Side-chain changes in a minibinder against a MarR-type helix-turn-helix protein

The helices and loops of this target, an HTH marR-type domain-containing protein, present acidic, basic, polar and aromatic groups side by side. A binder has to displace water from that surface, replace the hydrogen bonds the water supplied, and fit its own charges among those already there.

Target sequence: MHTHLMQVHLMTLHKIHVHAILGRVSDVAEEDLLREWHDLSTRHAAVFGRLECRLQERHGLGVTEFEALERLVTCVVGKCRAADLTEVVHLSQSATSRLVARLEREGLVQRALCESDRRGIFVVVTDEGRRRYEEAKPTHRATLEETLTIDA

The starting design is a minibinder of 69 residues: SLSEEEQKEAFLMVQNKITAGYVYKFFGGSKEKLRKVLEFLKENIPKDASEDQRDMFEDLIEQIEELLS

This is the structural model for those sequences.
Amino acid sequence: MHTHLMQVHLMTLHKIHVHAILGRVSDVAEEDLLREWHDLSTRHAAVFGRLECRLQERHGLGVTEFEALERLVTCVVGKCRAADLTEVVHLSQSATSRLVARLEREGLVQRALCESDRRGIFVVVTDEGRRRYEEAKPTHRATLEETLTIDA
Amino acid sequence: SLSEEEQKEAFLMVQNKITAGYVYKFFGGSKEKLRKVLEFLKENIPKDASEDQRDMFEDLIEQIEELLS
């Protein structure tokens, strides 16, 4: 049994220790939950890898680059705060900053200062960024359809 | 060094953008084990990794380094 700051119940993906709370049949249910979680994690990684391969091959875009562009294009005014991108792409603030710098170097976004007293930094999609997103979107959707099990 | 299963799990965690806090907990709450994970990730970024994939590795690496500091 391992102790963490949050005092979570004992659980590891491949070092599962049976934890008898009150001697119930929960061990079987726990094993099913952990197997489902591991299968979900494995499937997500496989889908992400296939998306990365297809988007890079056909459009020169990574999955995370595509996700950032999609958020920017779907924002009402074509811009977001950098912090908003962090939540969409699920990266740290520093990794998101590197992503934004890469997109700016490629001409797909620009950083802009807010002229208000807040002096916020915004990320704005360029016309080229919008075109690259629209061009890549069908590939992204088709790849998801191909890799995800779709009940007919 | 990490077992083959532990190596597979570390790669899955990168691909799924898992935080260093979860990696630490997953590997038993051991800073010794976390340092082994850190070294493994640094040495095993694929040579043909895209910039996105490199950023995902480096993001987790930086988080682990911060947690260990």

All structures and binding outcomes here are predictions, with no experimental measurement behind them. Each candidate is made from the best design so far and compared with it, and every change is to the binder. The starting design has no reliably predicted position on the target.

The first candidate, F26->M/S50->N/Q63->I, is predicted to bind more weakly than the starting design. It replaces an aromatic ring in helix 2 with a flexible thioether, a loop hydroxyl with an amide, and a helix 4 amide with a branched hydrocarbon. Neither design is placed reliably, so contacts cannot explain the difference, and the starting design is kept.

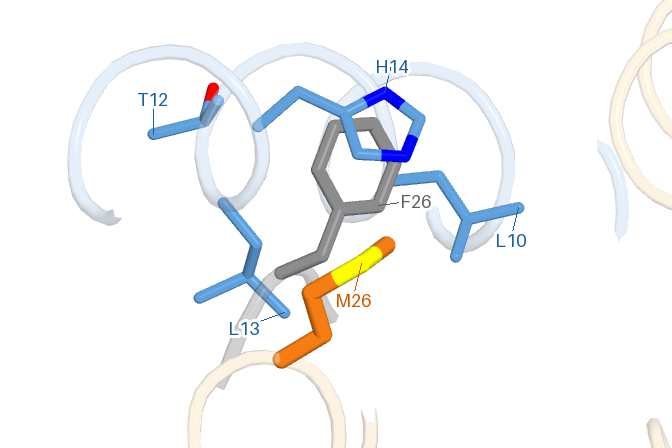
F26->M is shown with target L10, T12, L13 and H14, with the old side chain gray, the new one orange and target residues blue. Dashes in these pictures mark polar contacts in a single prediction; the text goes by what most predictions agree on, which may be fewer bonds.

According to the model, L12->N/Q15->M/Q63->Y likely diminishes binding. In helix 1, a nonpolar side chain becomes polar and a polar one becomes nonpolar, while helix 4 gains an aromatic ring. The binding geometry remains uncertain, and the changes are dropped.

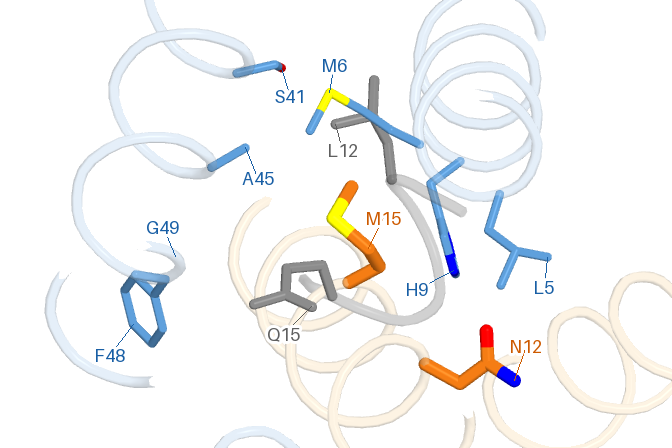
Q15->M and L12->N are shown with target residues including H9, S41, A45 and F48.

The next candidate carries N16->S/F27->H/E58->W, and the predicted outcome for binding is a decline. It shortens a polar side chain in helix 1, makes a helix 2 ring more polar, and exchanges a helix 4 acid for a bulky indole. No dependable interface emerges to show which change matters.

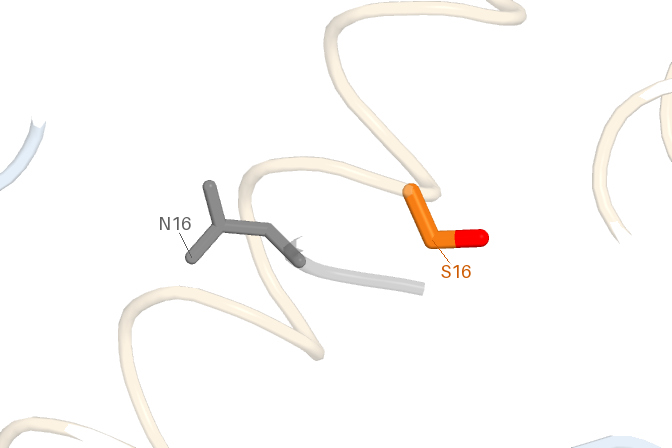
N16->S is shown in an overlay of the two designs, with no target residue close enough to draw.

The M13->A/E51->A/D52->Y substitutions reduce predicted affinity for the target. They trim a helix 1 methionine and remove two negative charges from helix 4, one in favor of a large phenol. Removing those acids, at least in this combination, does not give the binder a defined site.

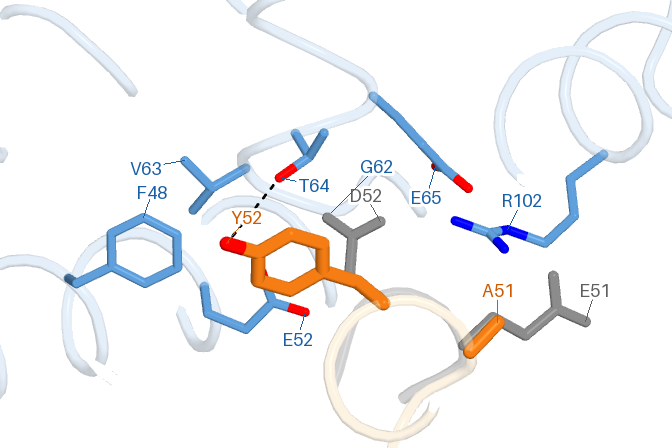
D52->Y and E51->A are shown with target residues including F48, E52, T64 and R102.

If N16->Y/Q53->K/M56->A is built into the binder, the target is expected to find it a looser partner. Helix 1 gains a ring, while helix 4 gains a positive charge and loses nonpolar surface. The modelled complex is too uncertain to supply a reason.

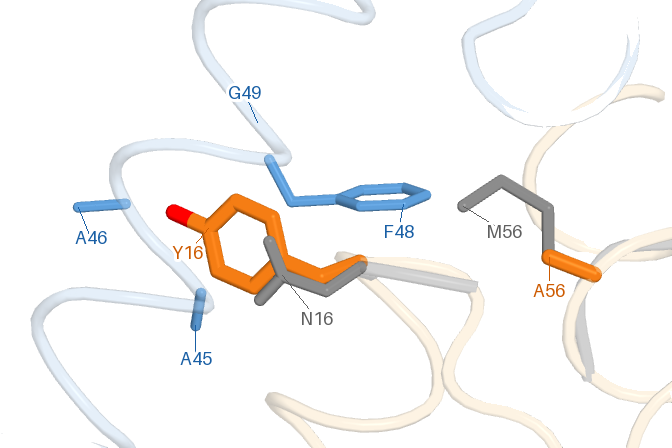
N16->Y and M56->A are shown in an overlay with target A45, A46, F48 and G49.

For binding to the target, E51->T/M56->L/Q63->Y is predicted to be harmful. All three changes lie in helix 4, where an acid becomes a small alcohol, methionine becomes a branched leucine, and an amide becomes a phenol. There are again no trustworthy contacts to compare, and the starting design stays.

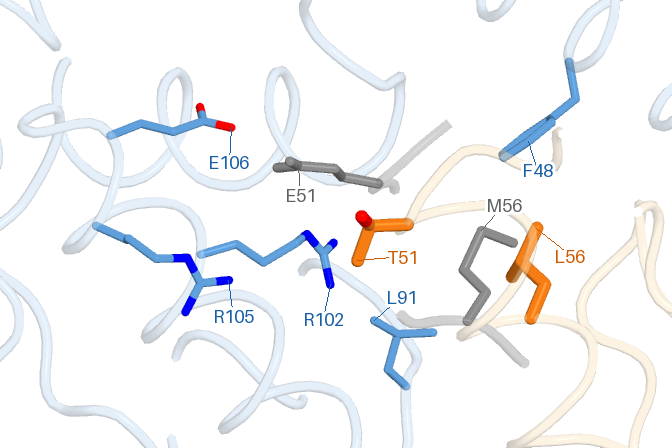
E51->T and M56->L are shown with target F48, L91, R102, R105 and E106.

Set against the best design so far, K17->V/S50->N/D52->K binds more weakly in the model. It removes a positive charge from one loop, puts an amide in another, and reverses a charge in helix 4. Its placement is unresolved, which leaves the loss unexplained.

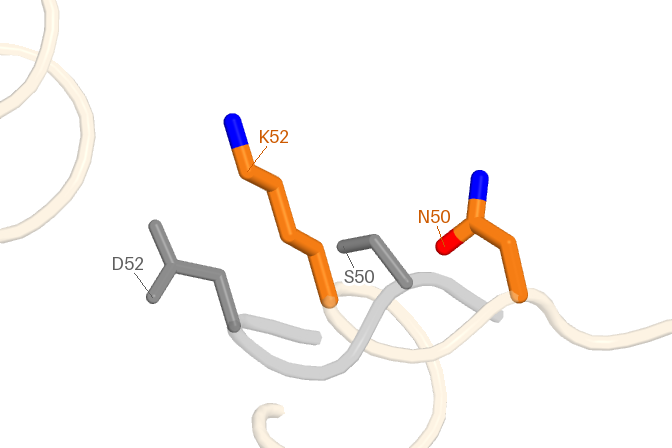
D52->K and S50->N are shown in an overlay, with no target residue near enough to appear.

From what the model says, G28->K/E51->Q/D52->T likely enhances binding. The binder now has a well-defined position. In helix 4, its T52 rests against target F48, E52 and T64 and hydrogen-bonds to that glutamate, while its Q51 lies against target R102. Binder K28, in a loop, makes no lasting contact.

Threonine plausibly suits this spot because it is compact, offers a methyl group for packing, and can donate a hydrogen bond to a carboxylate that would repel aspartate. The earlier tyrosine and lysine may be too large, although no candidate isolates this position. All three changes are carried forward.

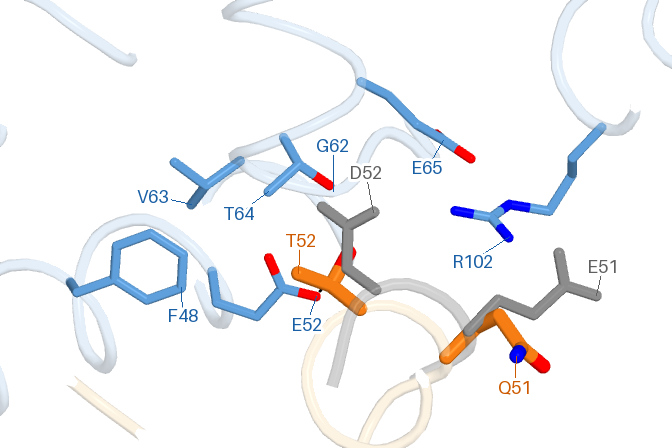
D52->T and E51->Q are shown with target residues including F48, E52, T64 and R102.

The binder next receives N16->E/T52->D/Q63->F, and the computed outcome is a steep decline in binding. Beforehand, binder N16 in helix 1 hydrogen-bonds to target H44 and the backbone of target S41, while binder Q63 only grazes target S92. The candidate has no reliable placement. Glutamate lacks the amide's hydrogen-bond donor, and aspartate returns a negative charge to the position beside target E52, so either could be responsible.

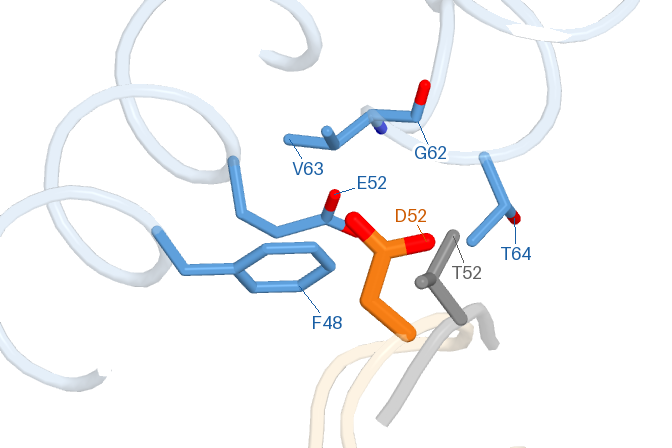
T52->D is shown in an overlay with target F48, E52, G62, V63 and T64.

The K17->F/Q51->Y/D59->F substitutions sharply reduce predicted affinity. In the best design so far, binder loop residue K17 lies against target F48 and H90, forms a salt bridge with target E67, and hydrogen-bonds to the backbone of target V89. Binder D59 in helix 4 hydrogen-bonds to both the backbone and side chain of target S92. Phenylalanine can make none of these polar bonds, which may explain why the defined interface disappears. Tyrosine also adds bulk at the position facing target R102.

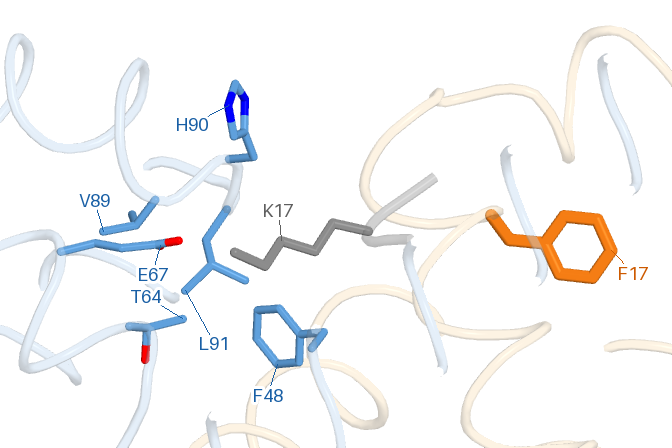
K17->F is shown in an overlay with target residues including F48, E67, V89 and H90.

With I18->M/K28->G/Q53->E built in, the binder is predicted to be a far tighter partner. None of the three old side chains holds a steady contact. The new loop residue M18 brushes target W37 and S41, binder E53 in helix 4 just reaches target E52, and position 28 returns to its original glycine without engaging the target. Such marginal contacts do not explain so large a gain. This candidate becomes the best design so far.

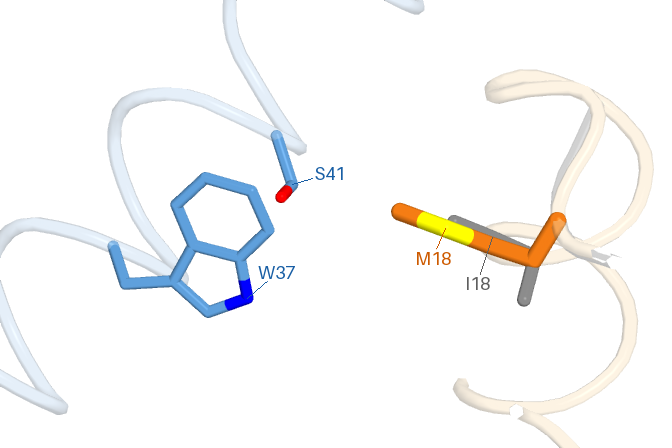
I18->M is shown in an overlay with target W37 and S41.

For predicted binding, L12->Q/N16->H/F26->Y is very harmful. Binder L12 in helix 1 had nestled against target H38 and S41, next to the hydrogen bonds made by binder N16, while binder F26 only skimmed target H14. The candidate can no longer be placed with confidence. A polar glutamine may pack less well than leucine, and a histidine ring may not reproduce the bonding geometry of asparagine.

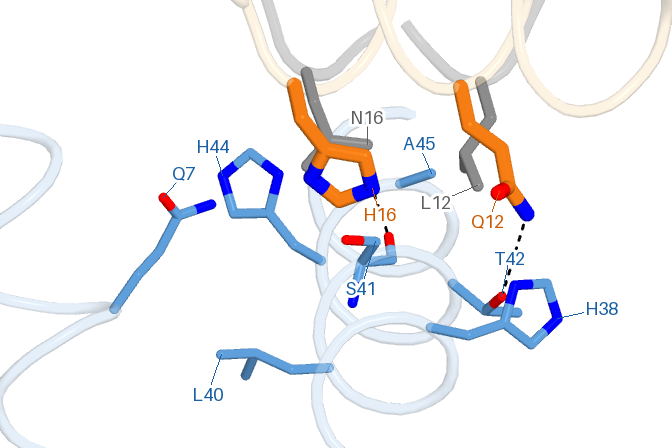
N16->H and L12->Q are shown with target residues including H38, S41, T42 and H44.

The Q51->H/E53->R/D59->S candidate and the best design so far are predicted to bind about equally. Binder H51 keeps the packing against target R102, and binder R53 makes no persistent contact. Binder S59 retains the hydrogen bond to the backbone of target S92 but loses the one to its side chain, and it leans on target L91 in place of S92 and A95.

Elsewhere, binder Q15 gains a hydrogen bond to the backbone of target A45, binder E58 a salt bridge with target R98, and binder E62 a hydrogen bond to target S92. Binder S50 stops packing against target E52. The gains and losses may offset one another, and the changes are not kept.

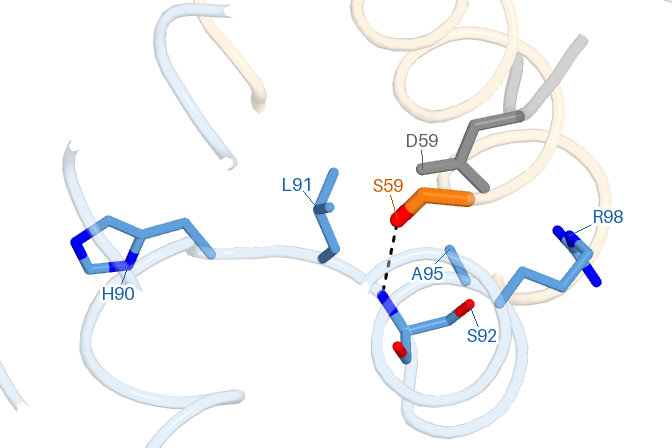
D59->S is shown with target H90, L91, S92, A95 and R98.

The model indicates that L12->F/M18->V/F26->L likely diminishes binding by a wide margin, and it finds no dependable placement. Phenylalanine may be too bulky where leucine meets target H38 and S41. Taken with the earlier glutamine, this suggests that binder position 12 needs both the size and the nonpolar character of leucine. The other two changes, however, also alter side chains that lightly touch the target.

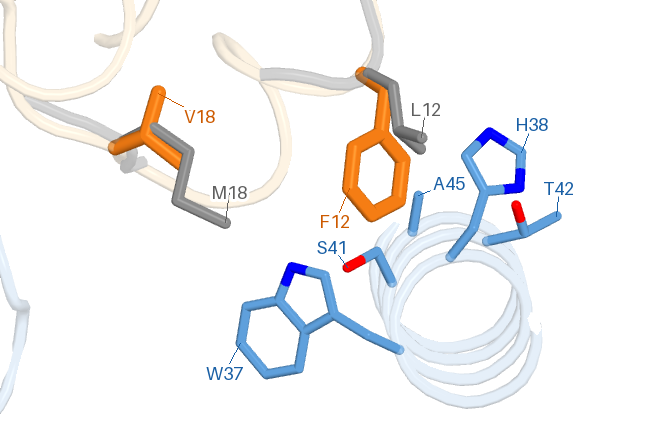
L12->F and M18->V are shown in an overlay with target W37, H38, S41, T42 and A45.

The changes K8->R/Y22->D/S50->T are made next, and predicted binding is essentially unchanged. Neither basic side chain at position 8 in helix 1 holds on to the target. Binder T50 keeps a hydroxyl and, like serine, hydrogen-bonds to target E52 and sits against target E52 and Q56. In helix 2, D22 loses the tyrosine's hydrogen bond to target W37. The binder also shifts, and its L12 comes away from target H38. These losses appear tolerable here, but the candidate is not carried forward.

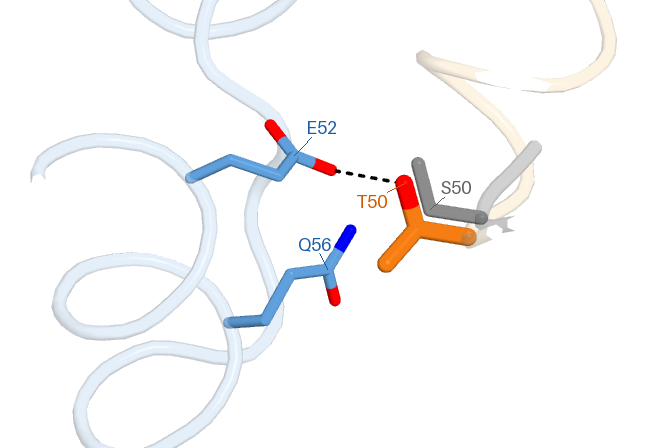
S50->T is shown with target E52 and Q56.

The N16->S/T52->R/D59->M substitutions greatly reduce computed affinity and leave the interface undefined. Each replaces a hydrogen-bonding residue. Serine may be too short to bridge target S41 and H44, and methionine is a poor acceptor for target S92. Arginine complements the charge of target E52 but is probably too large for the space beside target F48 and T64.

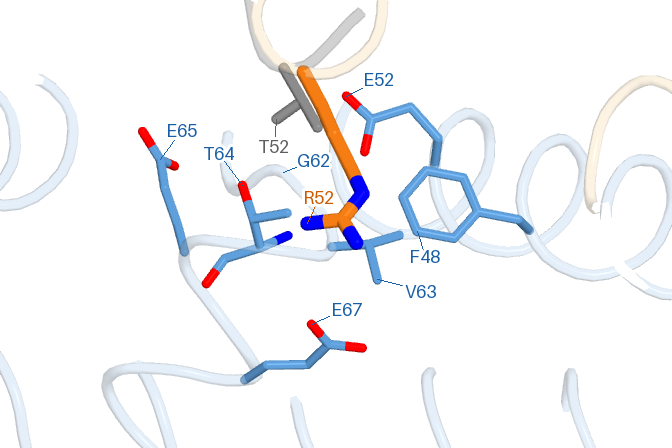
T52->R is shown in an overlay with target residues including F48, E52, T64 and E67.

If Q15->D/N16->E/T52->D is introduced, the target is expected to find the binder a much looser partner. Acids replace three neutral contact residues: binder Q15 against target A45, binder N16 at target S41 and H44, and binder T52 beside target E52. No reliable placement remains. The cost of burying carboxylates and repulsion from target E52 are both plausible causes.

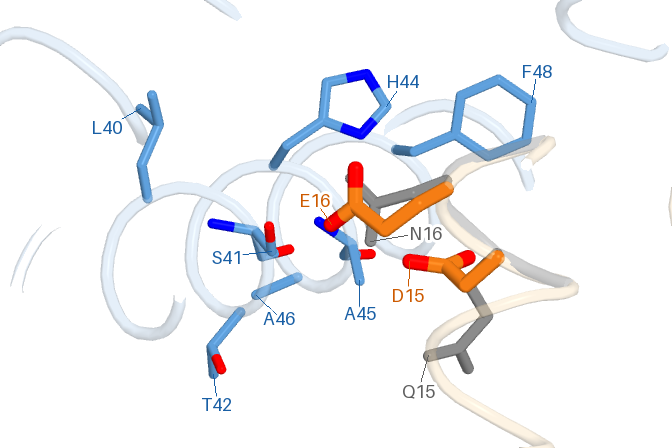
N16->E and Q15->D are shown in an overlay with target residues including S41, H44, A45 and F48.

For binding to the target, Q7->K/T19->S/K47->E is predicted to be beneficial. Helix 1 gains a positive charge, one loop loses a methyl group, and another has a charge reversed. None of these positions makes a steady target contact before or after, so the contacts do not account for the gain. The changes are kept.

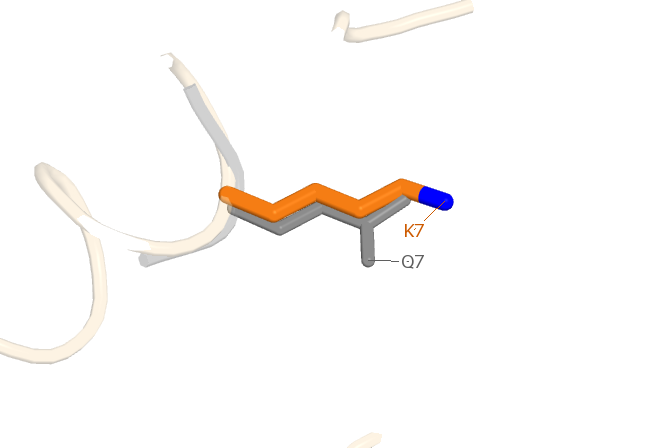
Q7->K is shown with no target residue close enough to draw.

This last candidate is the best design overall, and is predicted to bind far better than the start: SLSEEEKKEAFLMVQNKMSAGYVYKFFGGSKEKLRKVLEFLKENIPEDASQTERDMFEDLIEQIEELLS

It differs from the starting design by Q7->K/I18->M/T19->S/K47->E/E51->Q/D52->T/Q53->E, and its interface is modelled with confidence.

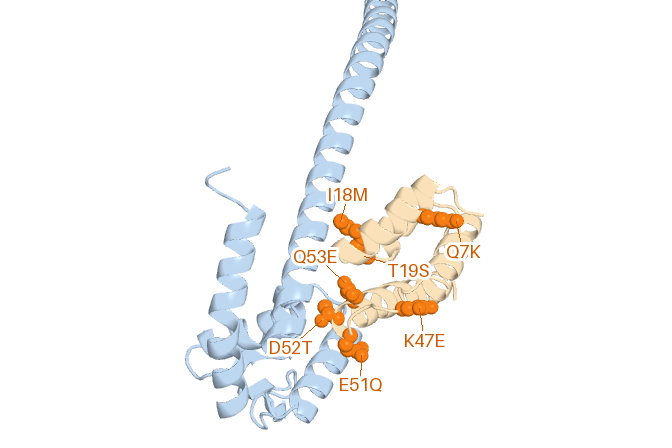
The final complex is shown with the target pale blue, the binder pale orange, and side chains that differ from the start as orange spheres.

The predictions favor a binder that meets this target mainly through helices 1 and 4 and their adjoining loops, although grouped changes make each positional preference an inference. In and just after helix 1, they favor a medium-sized nonpolar L12 against target H38 and S41, a neutral Q15 against target A45, and an N16 amide bonded to target S41 and H44. They also favor the long, basic K17, which lies along target F48 and H90 and reaches the backbone of target V89. Binder E9 and Y22 add hydrogen bonds to target H38 and W37, respectively, though the latter seems dispensable.

Around helix 4, the predictions favor small hydroxyl side chains at binder positions 50 and 52 facing target E52, with T52 and M56 covering target F48. Glutamine or histidine serves at binder position 51, and a small hydrogen-bond acceptor, aspartate or serine, serves at position 59 opposite target S92. The binder's acids D55 and E62 pair with target R102 and R98, respectively. The predictions disfavor combinations that replace binder L12, N16 or K17, put an acid or a bulky side chain at position 52, or set a large nonpolar group at position 59.